A glutamate on a short helical stretch is the most distinctive residue at this site on the DUF2795 domain-containing protein from Haloferacales. The starting nanobody cradles it with CDR3, offering hydrogen bonds from both backbone and side chains. The structures and binding outcomes here are all in silico predictions, not measurements.

Target: MSERVKLSRVESTFERLDYPVTRDDAAAEFADVTLLLANGEANLGELVSELGSDAFHGPDELFDELQNVLPVEAVGEPGQSDGDA

Starting nanobody: QVQLQESGGGLVQAGGSLRLSCTTSGFTDSIKFMSWFRQAPGEEREFVGAIYLFVGYKYYADSVKGRFTISRDNAKNTFYLQMNSLKTEDTAVYYCAANGAIGLSISNESQYDYWGQGTQVTVSS

Here is the predicted structure of the unmutated complex.
């Protein structure tokens, strides 16, 4: 049975890692965690494995990189109205 | 070289079900998204649904949400579109498509580099 986490709570979920952490170790920690997104869900560990950095120094860094790999539809429409946010 | 081939199209009565397959070859780790689009005669091609591979995120057009399901074979070479509760409005040529870009709109057809040839689905009343 997998743990389920909303996108709005995932940065706080990342606090359970011991930083600095490698991408591979972070992905392994969340292999059984489901991230709840707009209009769907994703495996959090697999998302972490898609990130560009080899390692992370805090939950905020990990969260920022996670948001960069999500499609626009999963987060809403920040790209279309990007002039303000 | 990525190549895509759809199959499983045909004639089905309204209310019925049909499963389409998209067989892929040359697929690499650089391919991140697979999608289904459809085009009815005289209309523009429209998005049906997509999956972020391995990650498992799926997104569907409102017109098919709850009726259509995208899935993949564990062998990673075949993707499916399960179509239930079919309506005459679902009549179209269905295409599978693939793309490697991350962080883009998964419902925008211009983001997809590889396309199949299409399979006809006809829903009769």

Numbering is sequential along each chain, with no antibody scheme applied. The glutamate is target E73, held by binder S105, I106 and S107. In CDR2, binder Y52 rests against target L47 and P71, V55 meets the target around A42, and Y57 lies between the target's L37 to E41 segment and its P71 and A74. In CDR1, binder K32 forms a salt bridge with target E50. Each trial mutates the reference, meaning the best design so far.

## Trial 1: Y57A+S107R

Y57A+S107R comes out far behind the starting design in the prediction. Alanine removes the ring that lies against target L37, G40, E41, P71 and A74, while arginine replaces a small hydrogen-bonding partner of target E73. The variant cannot be placed reliably, and either mutation could be responsible.

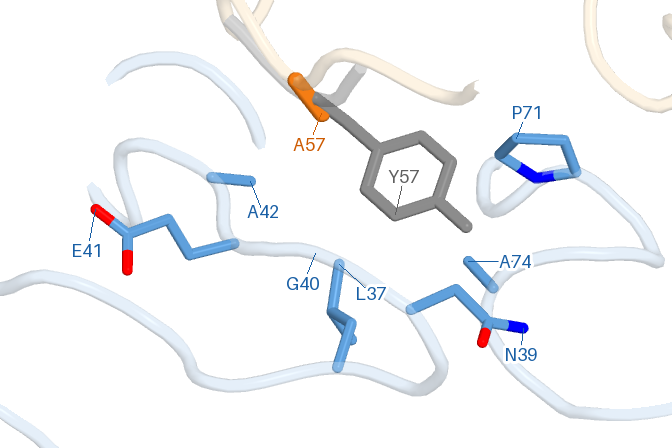
Y57A laid onto the earlier pose, with the old side chain gray, the new one orange, and target residues including L37, P71 and A74 blue. Dashes in these pictures mark polar contacts in a single prediction; the discussion ignores those that don't recur across predictions.

## Trial 2: K58Q

K58Q finishes about level, so the reference keeps its lysine. This CDR2 residue only grazes target N39, G40 and E41, and glutamine likewise brushes N39 and G40. The positive charge appears to add little, even with a glutamate nearby.

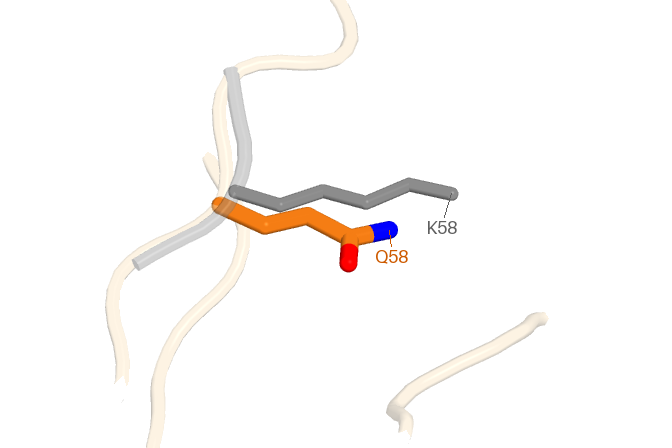
K58Q, with no target residue close enough to be drawn.

## Trial 3: F33V+I102M

The prediction puts F33V+I102M far behind. In the reference, F33 of CDR1 is at the edge of contact with target P71, and I102 of CDR3 leans on target V69. Both replacements are still hydrophobic, but there is no dependable pose to show which is at fault.

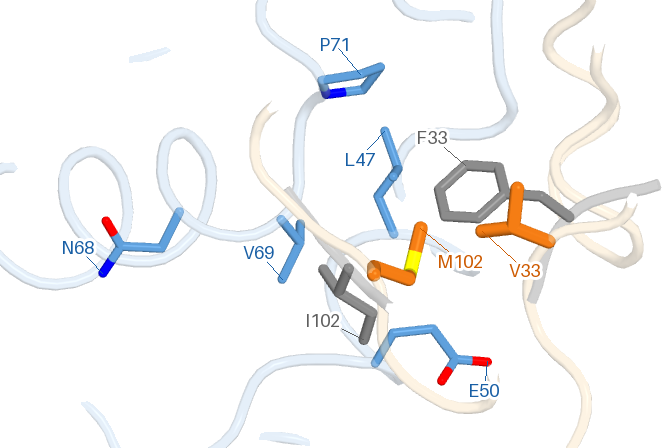
I102M and F33V with target L47, E50, N68, V69 and P71.

## Trial 4: Y52V+G103M

Y52V+G103M falls a long way behind. Valine lacks the tyrosine ring that covers target L47 and P71 and the hydroxyl that can bond to the V69 backbone. Methionine adds bulk where the CDR3 glycine skims target N68, V69, L70 and V72. With the pose uncertain, lost packing and crowding are both plausible.

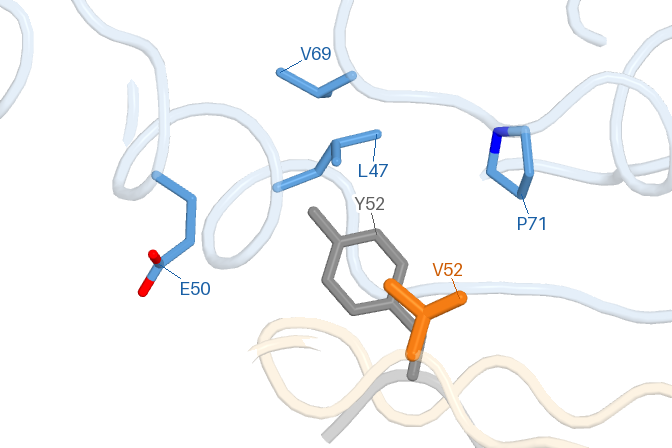
Y52V beside target L47, E50, V69 and P71.

## Trial 5: V55W

With V55W, the design comes out far behind in the prediction. Binder V55 fits against target A42, E46 and L47 while its backbone pairs with that of N43. The variant has no reliable placement, but an indole is probably too large for a spot where the main chains approach so closely.

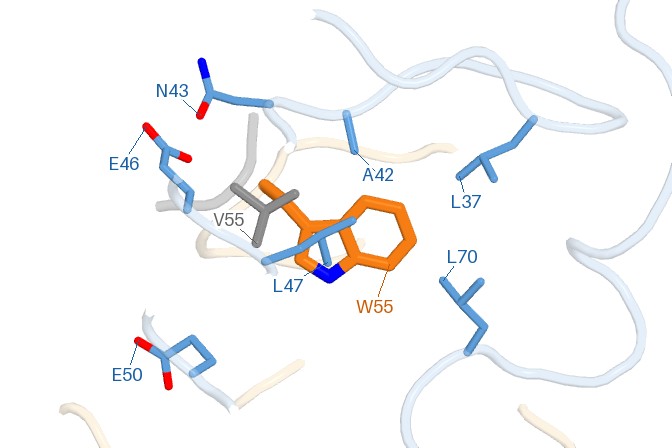
V55W among target residues including A42, N43, E46 and L47.

## Trial 6: Y57I

Y57I trails the reference by a wide margin. Besides its broad packing, the tyrosine hydrogen-bonds to the backbone of target A38 and E73. Isoleucine is shorter, branched and has no polar tip, and it yields no trustworthy pose. Hydrophobicity alone seems insufficient here.

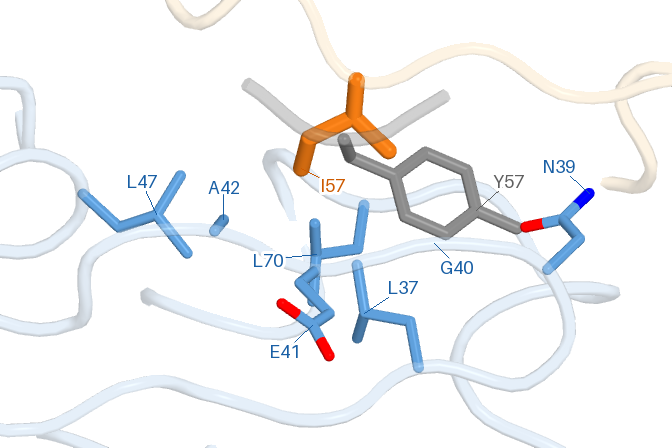
Y57I with target residues including L37, G40, E41 and L70.

## Trial 7: F54H+I106K

F54H+I106K lands far behind in the prediction. F54 in CDR2 hardly reaches target E46, whereas binder I106 lies on target P71 and E73 and bonds to E73 through its backbone. That makes the lysine the likelier culprit, though the pose is unresolved and the two effects are not separated.

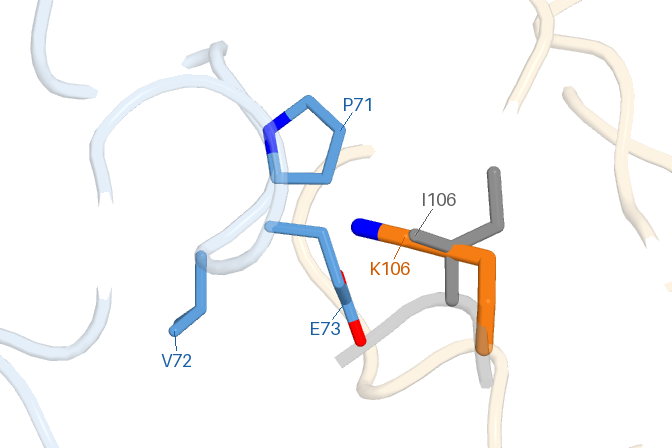
I106K laid onto the earlier pose, beside target P71, V72 and E73.

## Trial 8: Y52L

Y52L comes out far behind. Leucine could in principle offer a hydrophobic surface to target L47 and P71, but it has neither the tyrosine's flat face nor its hydroxyl for the V69 backbone. No convincing complex emerges, which suggests that one or both features matter.

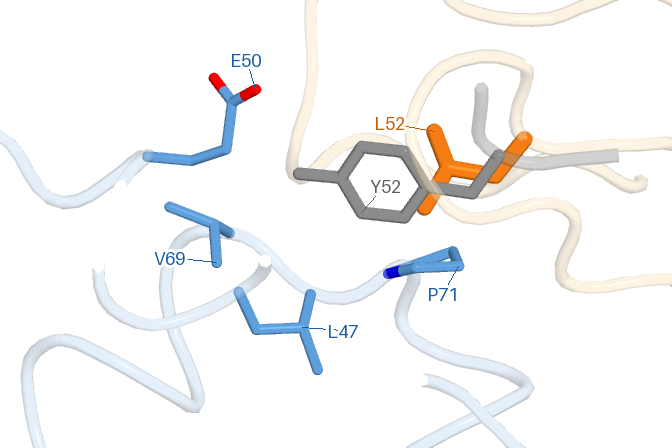
Y52L near target L47, E50, V69 and P71.

## Trial 9: S105N

The prediction leaves S105N far behind the reference. This CDR3 serine hydrogen-bonds to target E73. Asparagine can also donate a hydrogen bond, yet the variant cannot be positioned with confidence. Its longer amide may not fit the close spacing around the carboxylate.

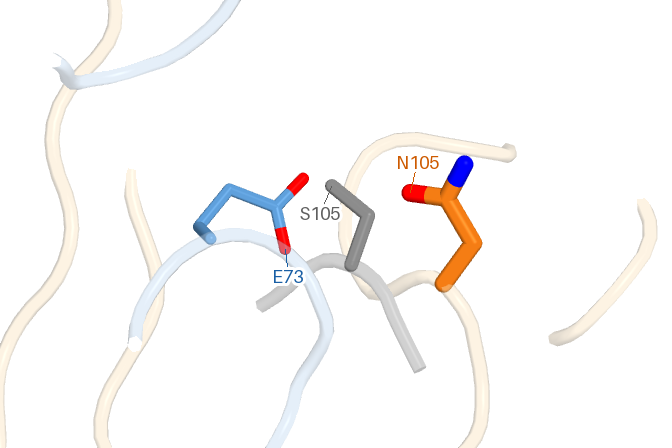
S105N next to target E73.

## Trial 10: F33R+S107R

F33R+S107R ends up a long way behind. One arginine puts a charge near the nonpolar target P71, and the other replaces a serine that holds target E73 by both backbone and side chain. A salt bridge with E73 looks reasonable on paper, but no credible pose supports it, and neither arginine is tested alone.

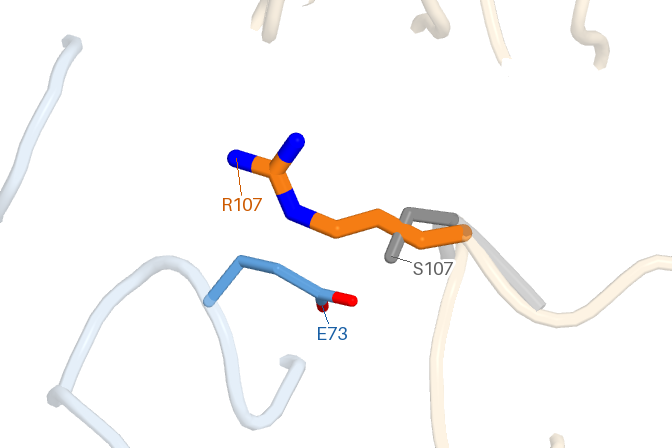
S107R laid onto the earlier pose, next to target E73.

## Trial 11: Y57D

Y57D drops far behind in the prediction. Aspartate gives up the ring spanning target L37, P71 and A74 and would bring negative charge near target E41 and E73. Repulsion may compound the lost packing, although the pose is too uncertain to tell.

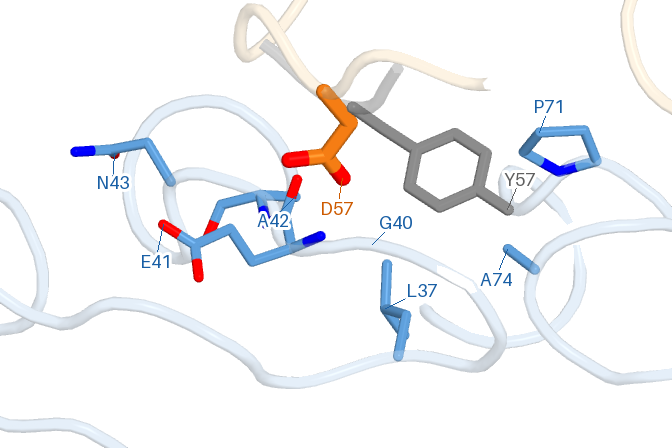
Y57D laid onto the earlier pose, with target residues including L37, E41, P71 and A74.

## Trial 12: I106H

For I106H, the result is far behind the reference. The isoleucine rests on target P71 and E73, and its replacement leaves no dependable pose. A polar imidazole is probably a poorer partner for the proline and could also disturb the backbone hydrogen bond to E73.

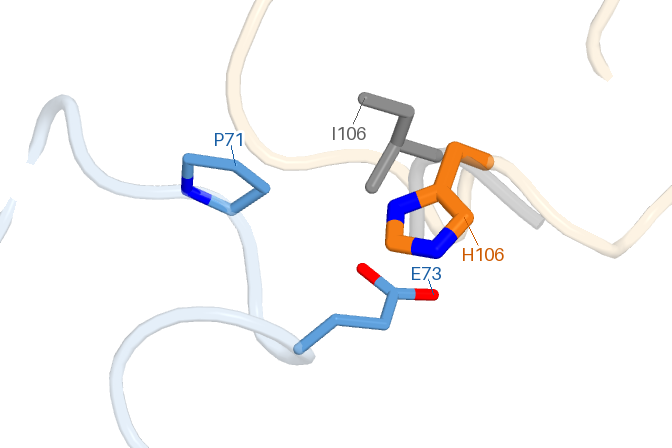
I106H laid onto the earlier pose, beside target P71 and E73.

## Trial 13: I102Y

I102Y comes out ahead in the prediction and becomes the reference. Isoleucine touches target V69. Tyrosine keeps that contact and extends to target E50, packing against it and forming a hydrogen bond. The gain plausibly comes from one side chain serving both a hydrophobic patch and its acidic rim.

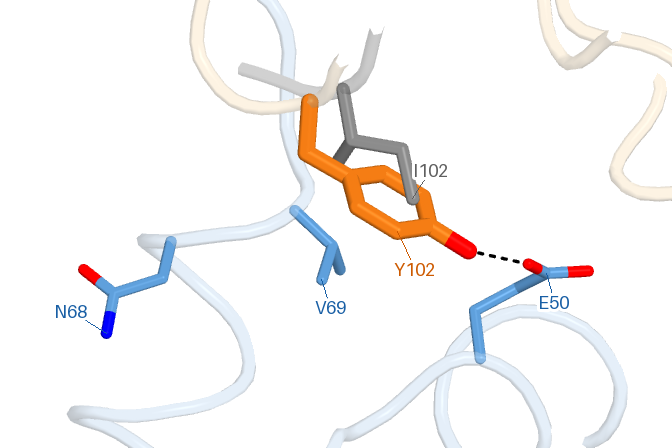
I102Y with target E50, N68 and V69.

## Trial 14: Y57N

Y57N finishes far behind the new reference. There, the tyrosine still covers target L37, G40, E41, P71 and A74 and bonds to the A38 backbone. Asparagine gives no reliable pose despite being neutral, so the trouble at this position seems to be the missing tyrosine more than any charge.

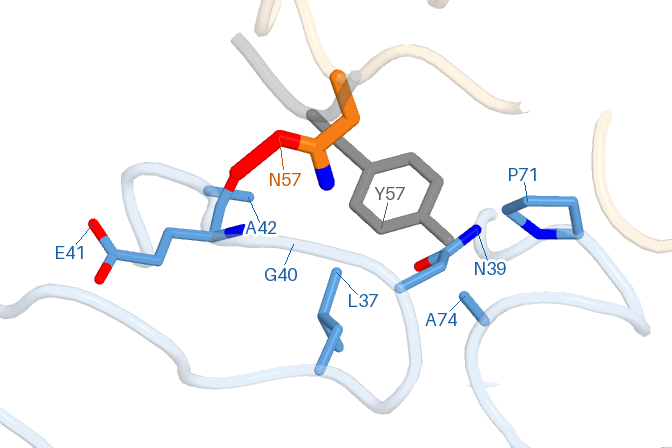
Y57N among target residues including L37, N39, P71 and A74.

## Trial 15: Y52L

Y52L, now in the design carrying Y102, again comes out far behind. Leucine keeps target P71 but loses L47 and the bond to the V69 backbone.

The changes spread further. Binder V55 and L104 lose their backbone bonds to target N43 and V72 respectively, and binder Y102 stops packing against target E50. Binder F54 now meets E50, and binder G103 pairs with the target N68 backbone, but these gains apparently do not compensate.

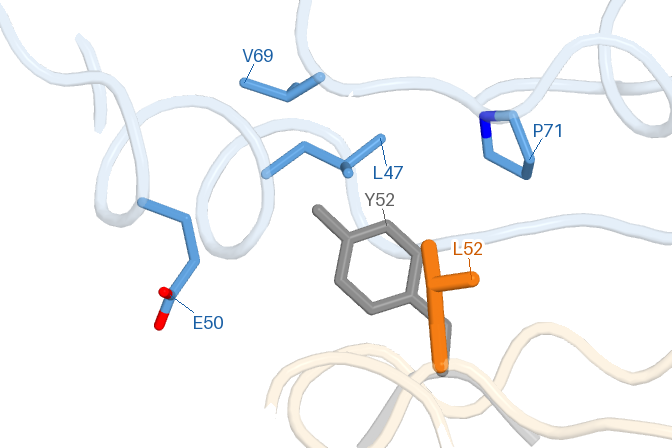
Y52L with target L47, E50, V69 and P71.

## Trial 16: Y52W+L104V

The prediction puts Y52W+L104V ahead, and both mutations are carried forward. Tryptophan spreads across target L47, V69, L70 and P71 and hydrogen-bonds to E50 in place of the V69 backbone. In CDR3, position 104 keeps its backbone bond to target V72.

Elsewhere, binder G103 gains a backbone bond to target V69 and binder S105 settles against V72, while binder K32 loses its salt bridge with E50. The larger ring is the natural explanation, but its share cannot be separated from the valine's.

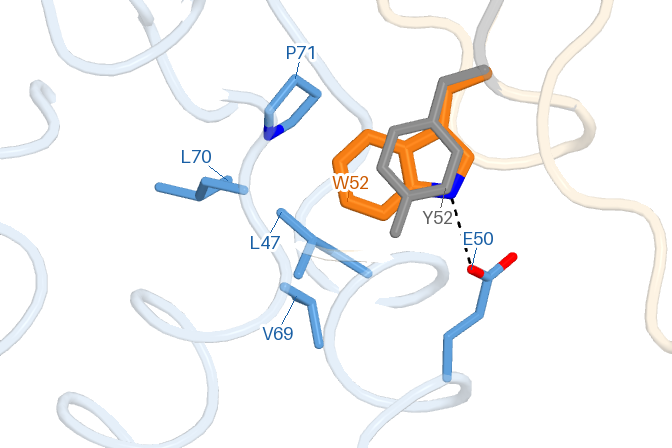
Y52W against target L47, E50, V69, L70 and P71.

## Trial 17: F33W+V104F

F33W+V104F falls far behind. Both positions keep their contacts, 33 against target P71 and 104 with the V72 backbone. However, binder W52 loses its bond to target E50, and binder Y57 loses target P71 and the E73 backbone. The K32 salt bridge returns and binder I106 regains packing on E73, but the added bulk seems to unsettle the central aromatics.

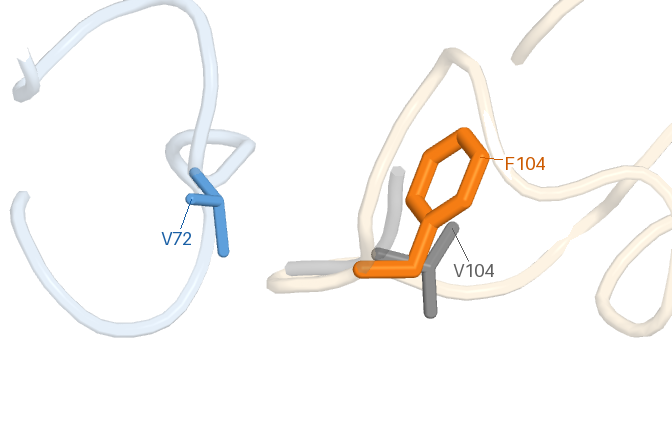
V104F beside target V72.

## Trial 18: Y57T+Y102V

Y57T+Y102V comes out far behind in the prediction. Threonine is too short to span target L37 to A74 as the ring does, and valine cannot supply the side-chain hydrogen bond to target E50. No firm pose results, and both losses may contribute.

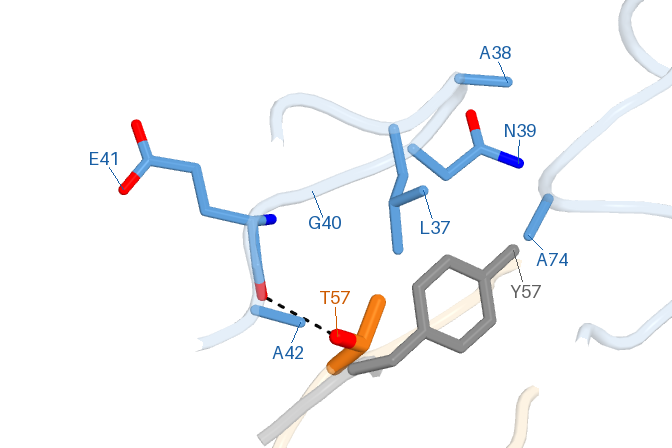
Y57T with target residues including L37, A38, G40 and A74.

## Trial 19: Y59P

Y59P moves ahead in the prediction and is kept. The CDR2 tyrosine lies against target N39 and E73, while proline merely brushes N39. Neighbours take up that surface: binder Y57 now packs against N39 and bonds to the target A74 backbone, and binder S107 adds packing on E73. Removing the ring or restraining the backbone may let them seat better.

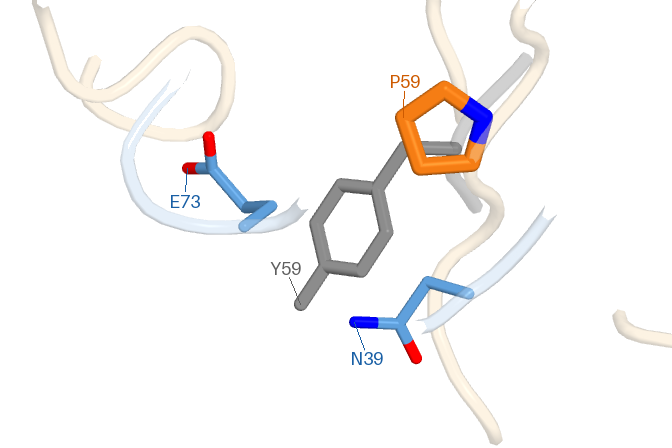
Y59P near target N39 and E73.

## What this target wants

The best design is Y52W+Y59P+I102Y+L104V, far ahead of the start in the prediction and with a confidently modelled interface.

Final nanobody: QVQLQESGGGLVQAGGSLRLSCTTSGFTDSIKFMSWFRQAPGEEREFVGAIWLFVGYKPYADSVKGRFTISRDNAKNTFYLQMNSLKTEDTAVYYCAANGAYGVSISNESQYDYWGQGTQVTVSS

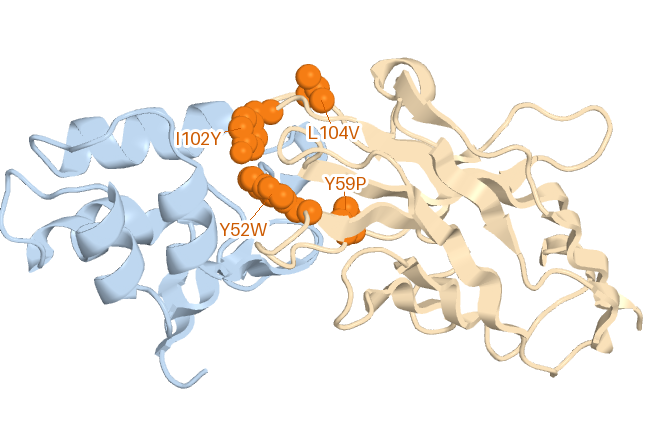
The final complex, with the target pale blue, the binder pale orange and the side chains that differ from the start as orange spheres.

The predictions favor aromatic side chains that also carry a hydrogen-bonding group. At binder position 57 that means tyrosine, which reaches from target L37 to A74 and outperforms every replacement tried. At 52 it means a large ring, with tryptophan in the best design covering target L47, V69, L70 and P71. At 102, tyrosine touches target V69 and joins W52 in bonding to E50.

Around target E73, the favored binder residues are serines at 105 and 107 with a hydrophobic isoleucine between them. Binder V55, G103 and V104 pair their backbones with the target's, and compact residues appear to suit those places. Proline is favored over tyrosine at 59, and 58 tolerates glutamine.

The predictions argue against smaller, nonaromatic residues at 52 or 57, tryptophan at 55, asparagine at 105 and histidine at 106. Replacing F33, enlarging 103 or 104, and placing positive charges at 106 or 107 also look unfavorable, though those changes appear only in pairs. Acidic as the site is, its predicted binding rests on close-fitting rings and neutral hydrogen-bond donors.